# Designing a minibinder against a Microviridae nonstructural protein

The target was a nonstructural protein from unclassified Microviridae, or possibly one domain of it.

Target sequence: MMLKMFSIRDSKAEVYYSPFFAKSHGEAERNFRELTNDQKSTVSKYPEDFDLYYLGTYDDSTGKLAPVDTPQHLMKAVNVVNQKPTSLEQ

Starting binder sequence: SENEITPASLRKAQALARRVRAGERLSPEDEIVFGALFTLAFLSHEDAGGSRETFRSDPEFSEIIAAMRDLMARDPRNVPYRIIVGN

The two are predicted to dock like this:
């Protein structure tokens, strides 16, 4: 099976976070939205600092990693927040 | 079409997990492989009718889950795996 590989970039720290995987761009984008709205994640606390990138593919049948030439920007965390940040609820 | 993790791939994920659990810092390549195999284990579980909740409590996956929690505790940059692992 071919897994797509993604990363979240922290623009404040100027680093790409550890890669993670999904079956499709849509699944990764949904997971990123969920993470952005998870009160326990750093992404939810500073959404202006985080962006989702596509990095390439991993084929689990061969072990082959096929990165794209340049990480491809997909979305900004601030654009997928369900509502404006407010006082902590819990 | 086949999201099923093979026994060999699961054994590889478990071997990497044991190195993490022992305190080893995996190479970047090995950490990528662990992340991929961890994700495949979860997708295989979902395809079999499982959920995040049943994955987190399944003894078959306990070692790789514990290892992923260790990685997340050591480096908050592993935060994307919270979607699967929770806290």
């Amino acid at each position: 099976m071919m897994l797509k590989m993604f990363s979240i970039r922290d623009s404040k720290a100027e680093v790409y976070y550890s890669p993670f995987f999904a079956k499709s761009h849509g699944e990764a984008e949904r997971n990123f939205r969920e993470l952005t709205n998870d009160q326990k994640s750093t992404v939810s606390k500073y959404p202006e600092d985080f962006d989702l990138y596509y990095l390439g593919t991993y084929d689990d049948s061969t072990g082959k990693l096929a990165p794209v030439d340049t990480p491809q920007h997909l979305m900004k965390a601030v654009n997928v927040v369900n509502q404006k940040p407010t006082s902590l609820e819990q | 079409s086949e999201n099923e993790i093979t026994p060999a791939s699961l054994r590889k994920a478990q071997a990497l997990a044991r190195r993490v659990r022992a305190g080893e810092r995996l190479s970047p390549e090995d950490e990528i492989v662990f992340g991929a195999l961890f994700t495949l284990a979860f997708l295989s579980h979902e395809d079999a009718g499982g959920s995040r909740e049943t994955f987190r409590s399944d003894p078959e996956f306990s070692e790789i889950i514990a290892a992923m929690r260790d990685l997340m505790a050591r480096d908050p940059r592993n935060v994307p795996y919270r979607i699967i692992v929770g806290n």

All structures and outcomes described here were computed predictions, untested by experiment.

## Binder helix 5 and the preceding loop

In the p.Arg82Glu variant, predicted recognition of the target was poorer than in the starting design. Arg82, in helix 5, had formed a salt bridge with target Asp38 and rested against target Lys40. Glutamate put a negative charge beside Asp38, probably replacing attraction with repulsion. The starting sequence remained the working design.

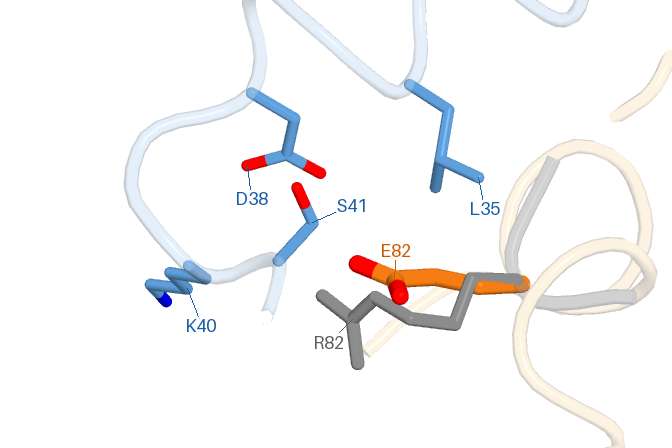
The p.Arg82Glu site, with the old side chain in gray, the new one in orange, and target Leu35, Asp38, Lys40 and Ser41 in blue. Only one of the repeated predictions is pictured each time, with dashes for its possible hydrogen bonds; the discussion ignores those that don't recur across predictions.

The loop change p.Asn78Val, compared with the working design, was predicted to roughly preserve affinity. Asparagine had hydrogen-bonded to target Ser18, which valine only grazed, and binder Val79 lost contact with target Tyr17. The hydrogen bond apparently contributed little, but the change was not kept.

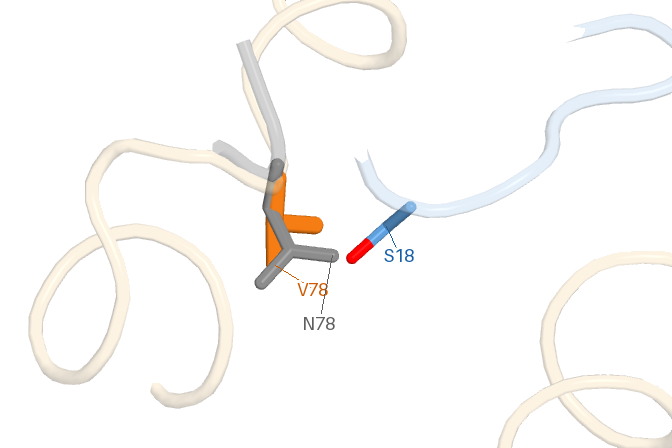
The p.Asn78Val site with target Ser18.

For the p.Val79Ile variant, modelled binding improved. In helix 5, valine had touched target Tyr17 and Leu35; isoleucine kept Tyr17 and exchanged Leu35 for Ile8. Its extra carbon may have filled this hydrophobic patch better, outweighing the loss of binder Arg82's salt bridge and of binder Pro80's contact with target Phe20. This variant became the working design.

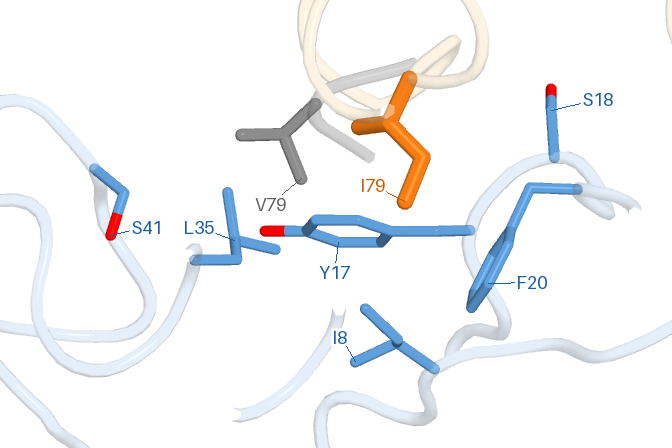
The p.Val79Ile site with target Ile8, Tyr17, Phe20 and Leu35.

## Binder helices 3 and 2

After p.Arg52Asn, predicted binding was greatly reduced. Arg52, in helix 3, had formed a salt bridge with target Glu34, whereas the shorter, neutral asparagine found no stable partner. The return of binder Arg82's salt bridge evidently did not compensate, and Arg52 stayed.

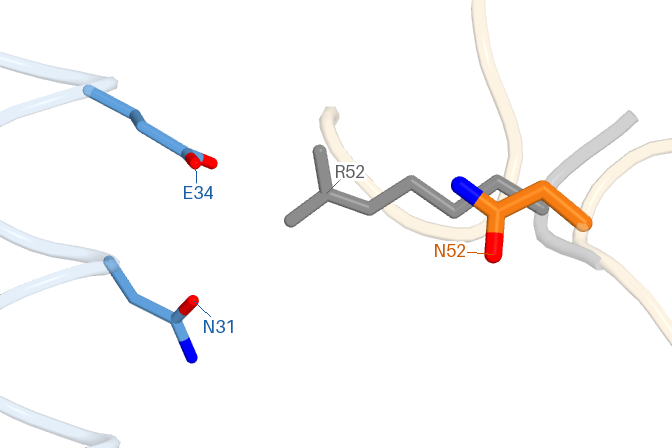
The p.Arg52Asn site with target Asn31 and Glu34.

As far as computed binding went, p.Ala36Thr in helix 2 was strongly detrimental. Both side chains lay against target Phe21 and Tyr58, but binder Ile32 lost target Pro19 and Leu65, and binder Val33 lost target Tyr58. The larger, branched threonine may have wedged this stretch of helix away, so alanine was retained.

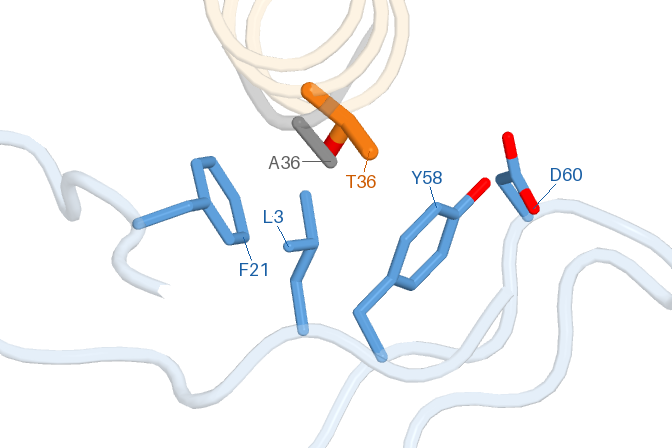
The p.Ala36Thr site with target Leu3, Phe21, Tyr58 and Asp60.

With p.Gly35Trp, also in helix 2, interaction with the target was expected to be strongly disfavoured. Tryptophan settled against target Phe21, which glycine had scarcely reached, but binder Arg77 and Asn78 lost their hold on target Ser18. Accommodating the large ring probably displaced that loop, and the change was dropped.

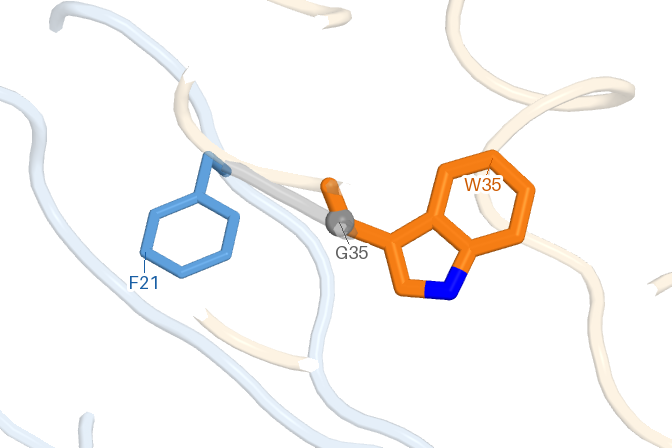
The p.Gly35Trp site with target Phe21.

In the p.Ile32Thr variant, predicted recognition was improved over the working design. Threonine kept this helix 2 position's contacts with target Pro19, Phe21 and Leu65. Elsewhere, binder Ser9 gained a hydrogen bond to target Asp60, while binder Val33 and Ile79 reached target Leu65 and Phe20, respectively. The smaller side chain may have let the binder seat more closely. Thr32 joined Ile79 in the working design.

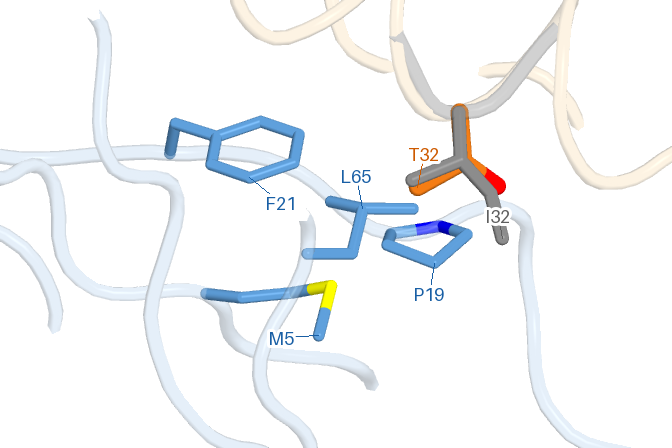
The p.Ile32Thr site with target Met5, Pro19, Phe21 and Leu65.

Compared with this working design, p.Gly35Leu was predicted to reduce affinity. Where glycine had only brushed target Phe21, leucine met target Pro19, and binder Thr32 lost its own contact with that proline. Together with the tryptophan result, this suggested little room for bulk here. Glycine stayed.

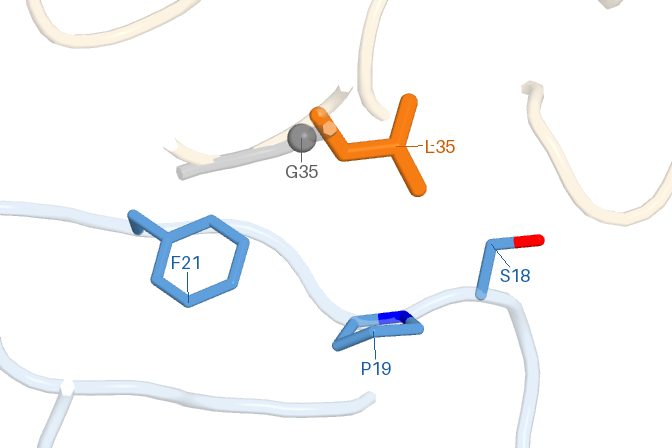
The p.Gly35Leu site with target Ser18, Pro19 and Phe21.

## Around the target's helix and amino terminus

For the p.Arg82Tyr variant, modelled binding deteriorated sharply. In the working design, Arg82 lay against target Leu35 without its original salt bridge; tyrosine lay against target Asp38 instead. A broken bridge therefore could not explain the result, although both replacements suggested that a flexible, positive side chain suited this neighbourhood. Arginine was kept.

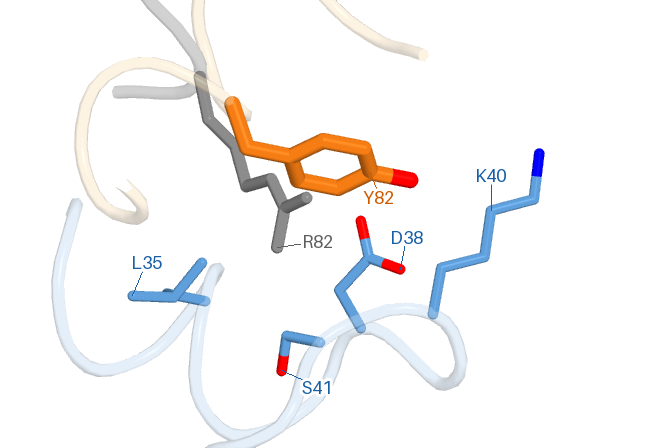
The p.Arg82Tyr site with target Leu35, Asp38, Lys40 and Ser41.

After p.Leu40Ile in helix 2, predicted binding was reduced. Both isomers contacted target Met1, Leu3 and Asp60, but binder Thr32 lost target Phe21 and binder Val33 lost target Tyr58. Isoleucine branches nearer the backbone, which may have shifted the helix. Leucine remained.

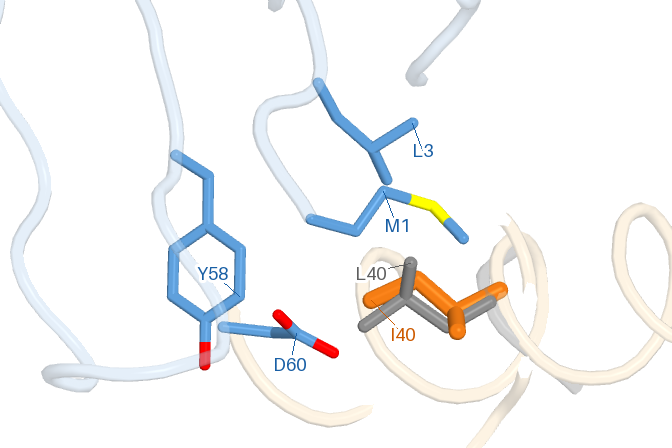
The p.Leu40Ile site with target Met1, Leu3, Tyr58 and Asp60.

For computed binding, p.Arg52Tyr was highly detrimental and was discarded. Like asparagine, tyrosine gave up the salt bridge to target Glu34 and made no lasting contact. Neither a small nor a large neutral residue had substituted for arginine, which pointed to a need for positive charge with sufficient reach.

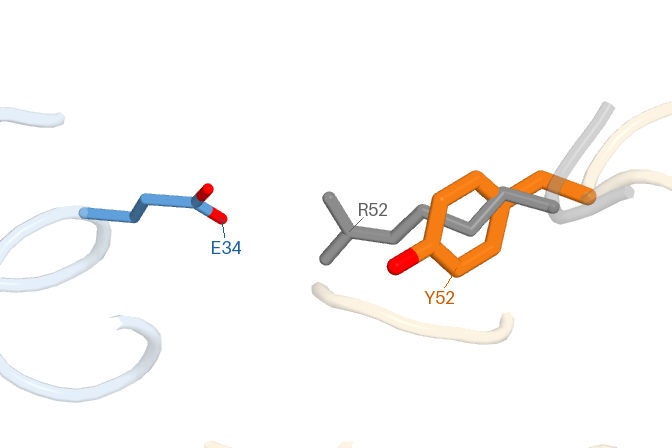
The p.Arg52Tyr site with target Glu34.

With p.Leu43Ile in helix 2, interaction was expected to be disfavoured. The contact with target Lys23 persisted, but binder Asn3 lost its hydrogen bond to that lysine. As at binder position 40, branching beside the backbone may have fitted less well, and leucine was retained.

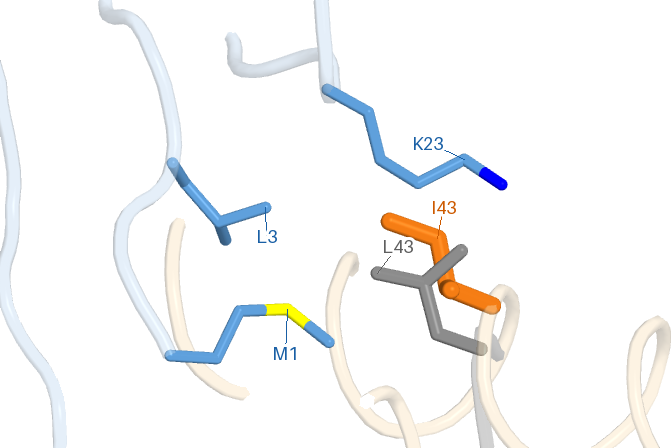
The p.Leu43Ile site with target Met1, Leu3 and Lys23.

In the p.Thr39Phe variant, predicted recognition was far poorer than in the working design. Phenylalanine kept threonine's contacts with target Leu3 and Phe21 and added Ala22. Earlier in helix 2, however, binder Val33 lost target Tyr58 and Leu65, suggesting that the ring propped the surfaces apart. Threonine stayed.

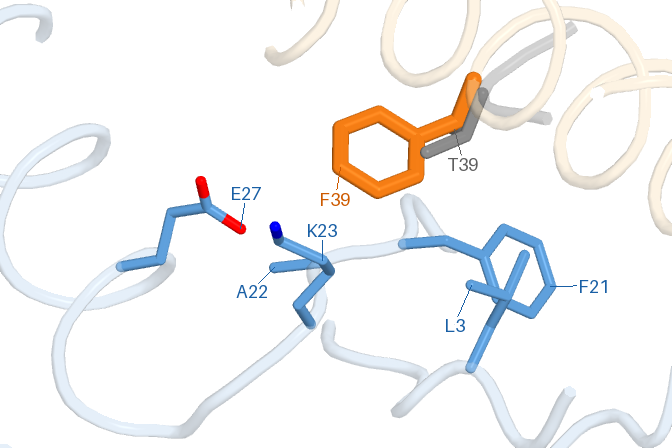
The p.Thr39Phe site with target Leu3, Phe21 and Ala22.

## Binder helix 1, the Arg77 loop and the flanks of helix 2

Compared with the working design, p.Ser9Asn in helix 1 was predicted to reduce affinity greatly. Serine's hydrogen bond to target Asp60 gave way to one aimed at that residue's backbone, and binder Arg77 and Asn78 lost their contacts with target Ser18. The longer side chain may have altered the binder's seating, and it was not adopted.

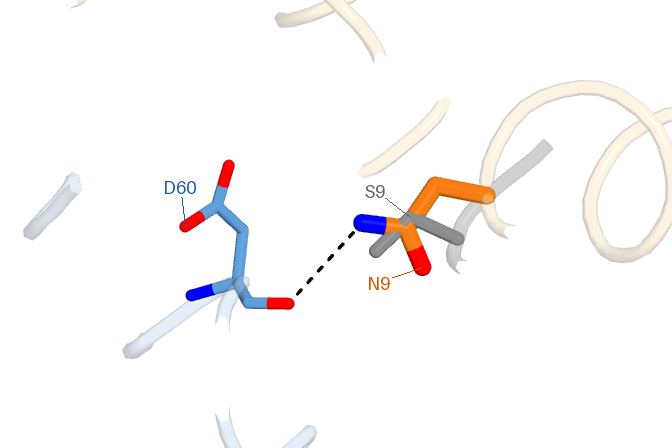
The p.Ser9Asn site with target Asp60.

For the p.Arg77Leu variant, modelled binding deteriorated severely. Arginine had lain along target Val15 and Tyr17, its backbone hydrogen-bonded to that of target Ser18. Leucine touched target Thr42 instead. Since leucine could in principle make the same backbone bond, the arginine side chain probably helped position the loop, and it was kept.

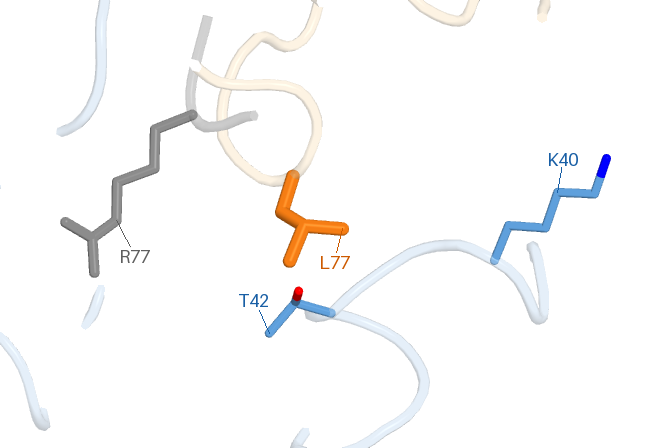
The p.Arg77Leu site, with the old binder superimposed on the new pose beside target Lys40 and Thr42.

As far as predicted binding went, p.Glu31Arg in helix 2 was detrimental and was set aside. Both residues merely skimmed target Ser18, so local contacts did not explain the result. Binder Ser9 lost its hydrogen bond, but that had also followed many unrelated changes.

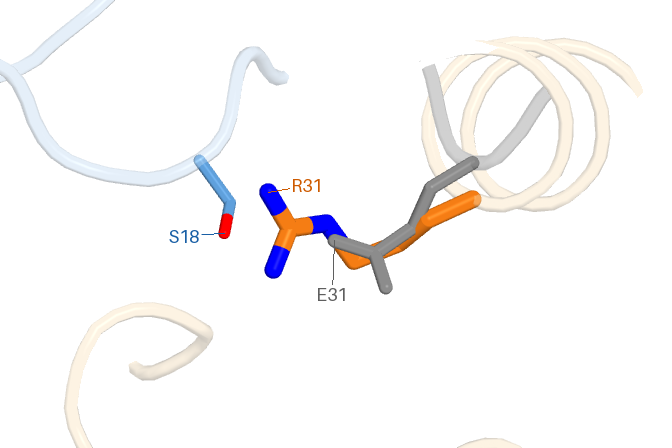
The p.Glu31Arg site with target Ser18.

After p.Leu43Val, computed binding was reduced. Valine kept leucine's contact with target Lys23 and added Met1, while binder Val33 lost target Tyr58 and Leu65. Valine shares isoleucine's early branching, strengthening the inference that this shape suited the position poorly. The working design was unchanged.

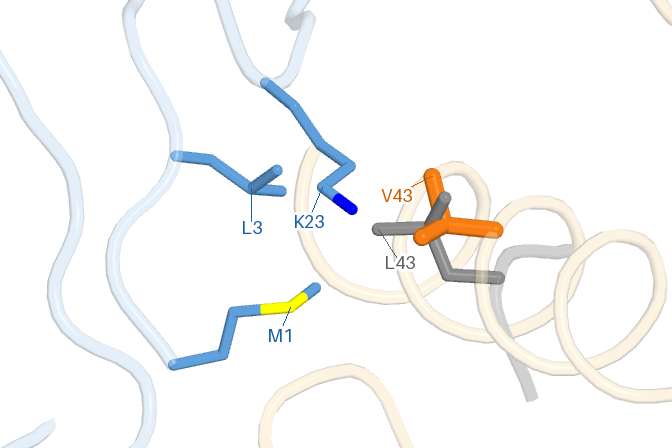
The p.Leu43Val site with target Met1, Leu3 and Lys23.

With p.Leu43Phe, interaction was expected to be strongly disfavoured. The ring reached target Leu3, Ala22 and Glu27 as well as Lys23, but binder Asn3 and Ser9 lost their hydrogen bonds to the target. Leucine's shape apparently mattered more than broader local contact, and it was retained.

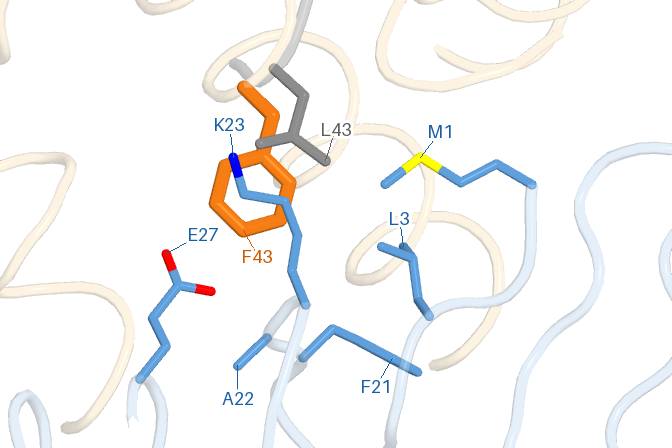
The p.Leu43Phe site with target Leu3, Ala22, Lys23 and Glu27.

## The whole interface

The best design carried p.Val79Ile and p.Ile32Thr and was predicted to bind far better than the starting design, with a confidently modelled interface.

Final binder sequence: SENEITPASLRKAQALARRVRAGERLSPEDETVFGALFTLAFLSHEDAGGSRETFRSDPEFSEIIAAMRDLMARDPRNIPYRIIVGN

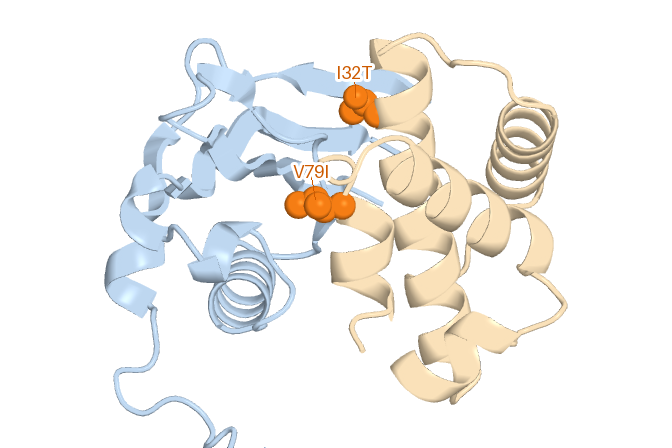
The final complex, with the target in pale blue, the binder in pale orange, and the changed side chains, Thr32 and Ile79, as orange spheres.

The predictions favoured a compact face on binder helix 2 against the surface around target Phe21: threonine at 32 and 39, glycine at 35 and alanine at 36, followed by leucines at 40 and 43. In helix 5, they favoured hydrophobic Ile79 against target Ile8, Tyr17 and Phe20. They also favoured binder Arg52 opposite target Glu34, binder Ser9 beside target Asp60, and arginines at binder positions 77 and 82, while position 78 tolerated valine.

The changes to avoid, according to these predictions, were added bulk at binder positions 35, 36, 39 and 43, branching near the backbone at 40 and 43, a longer side chain at 9, charge reversal at 31, and loss of the interface arginines. Side chains that preserved the fit of the whole interface generally fared better than those that enlarged only their own contact.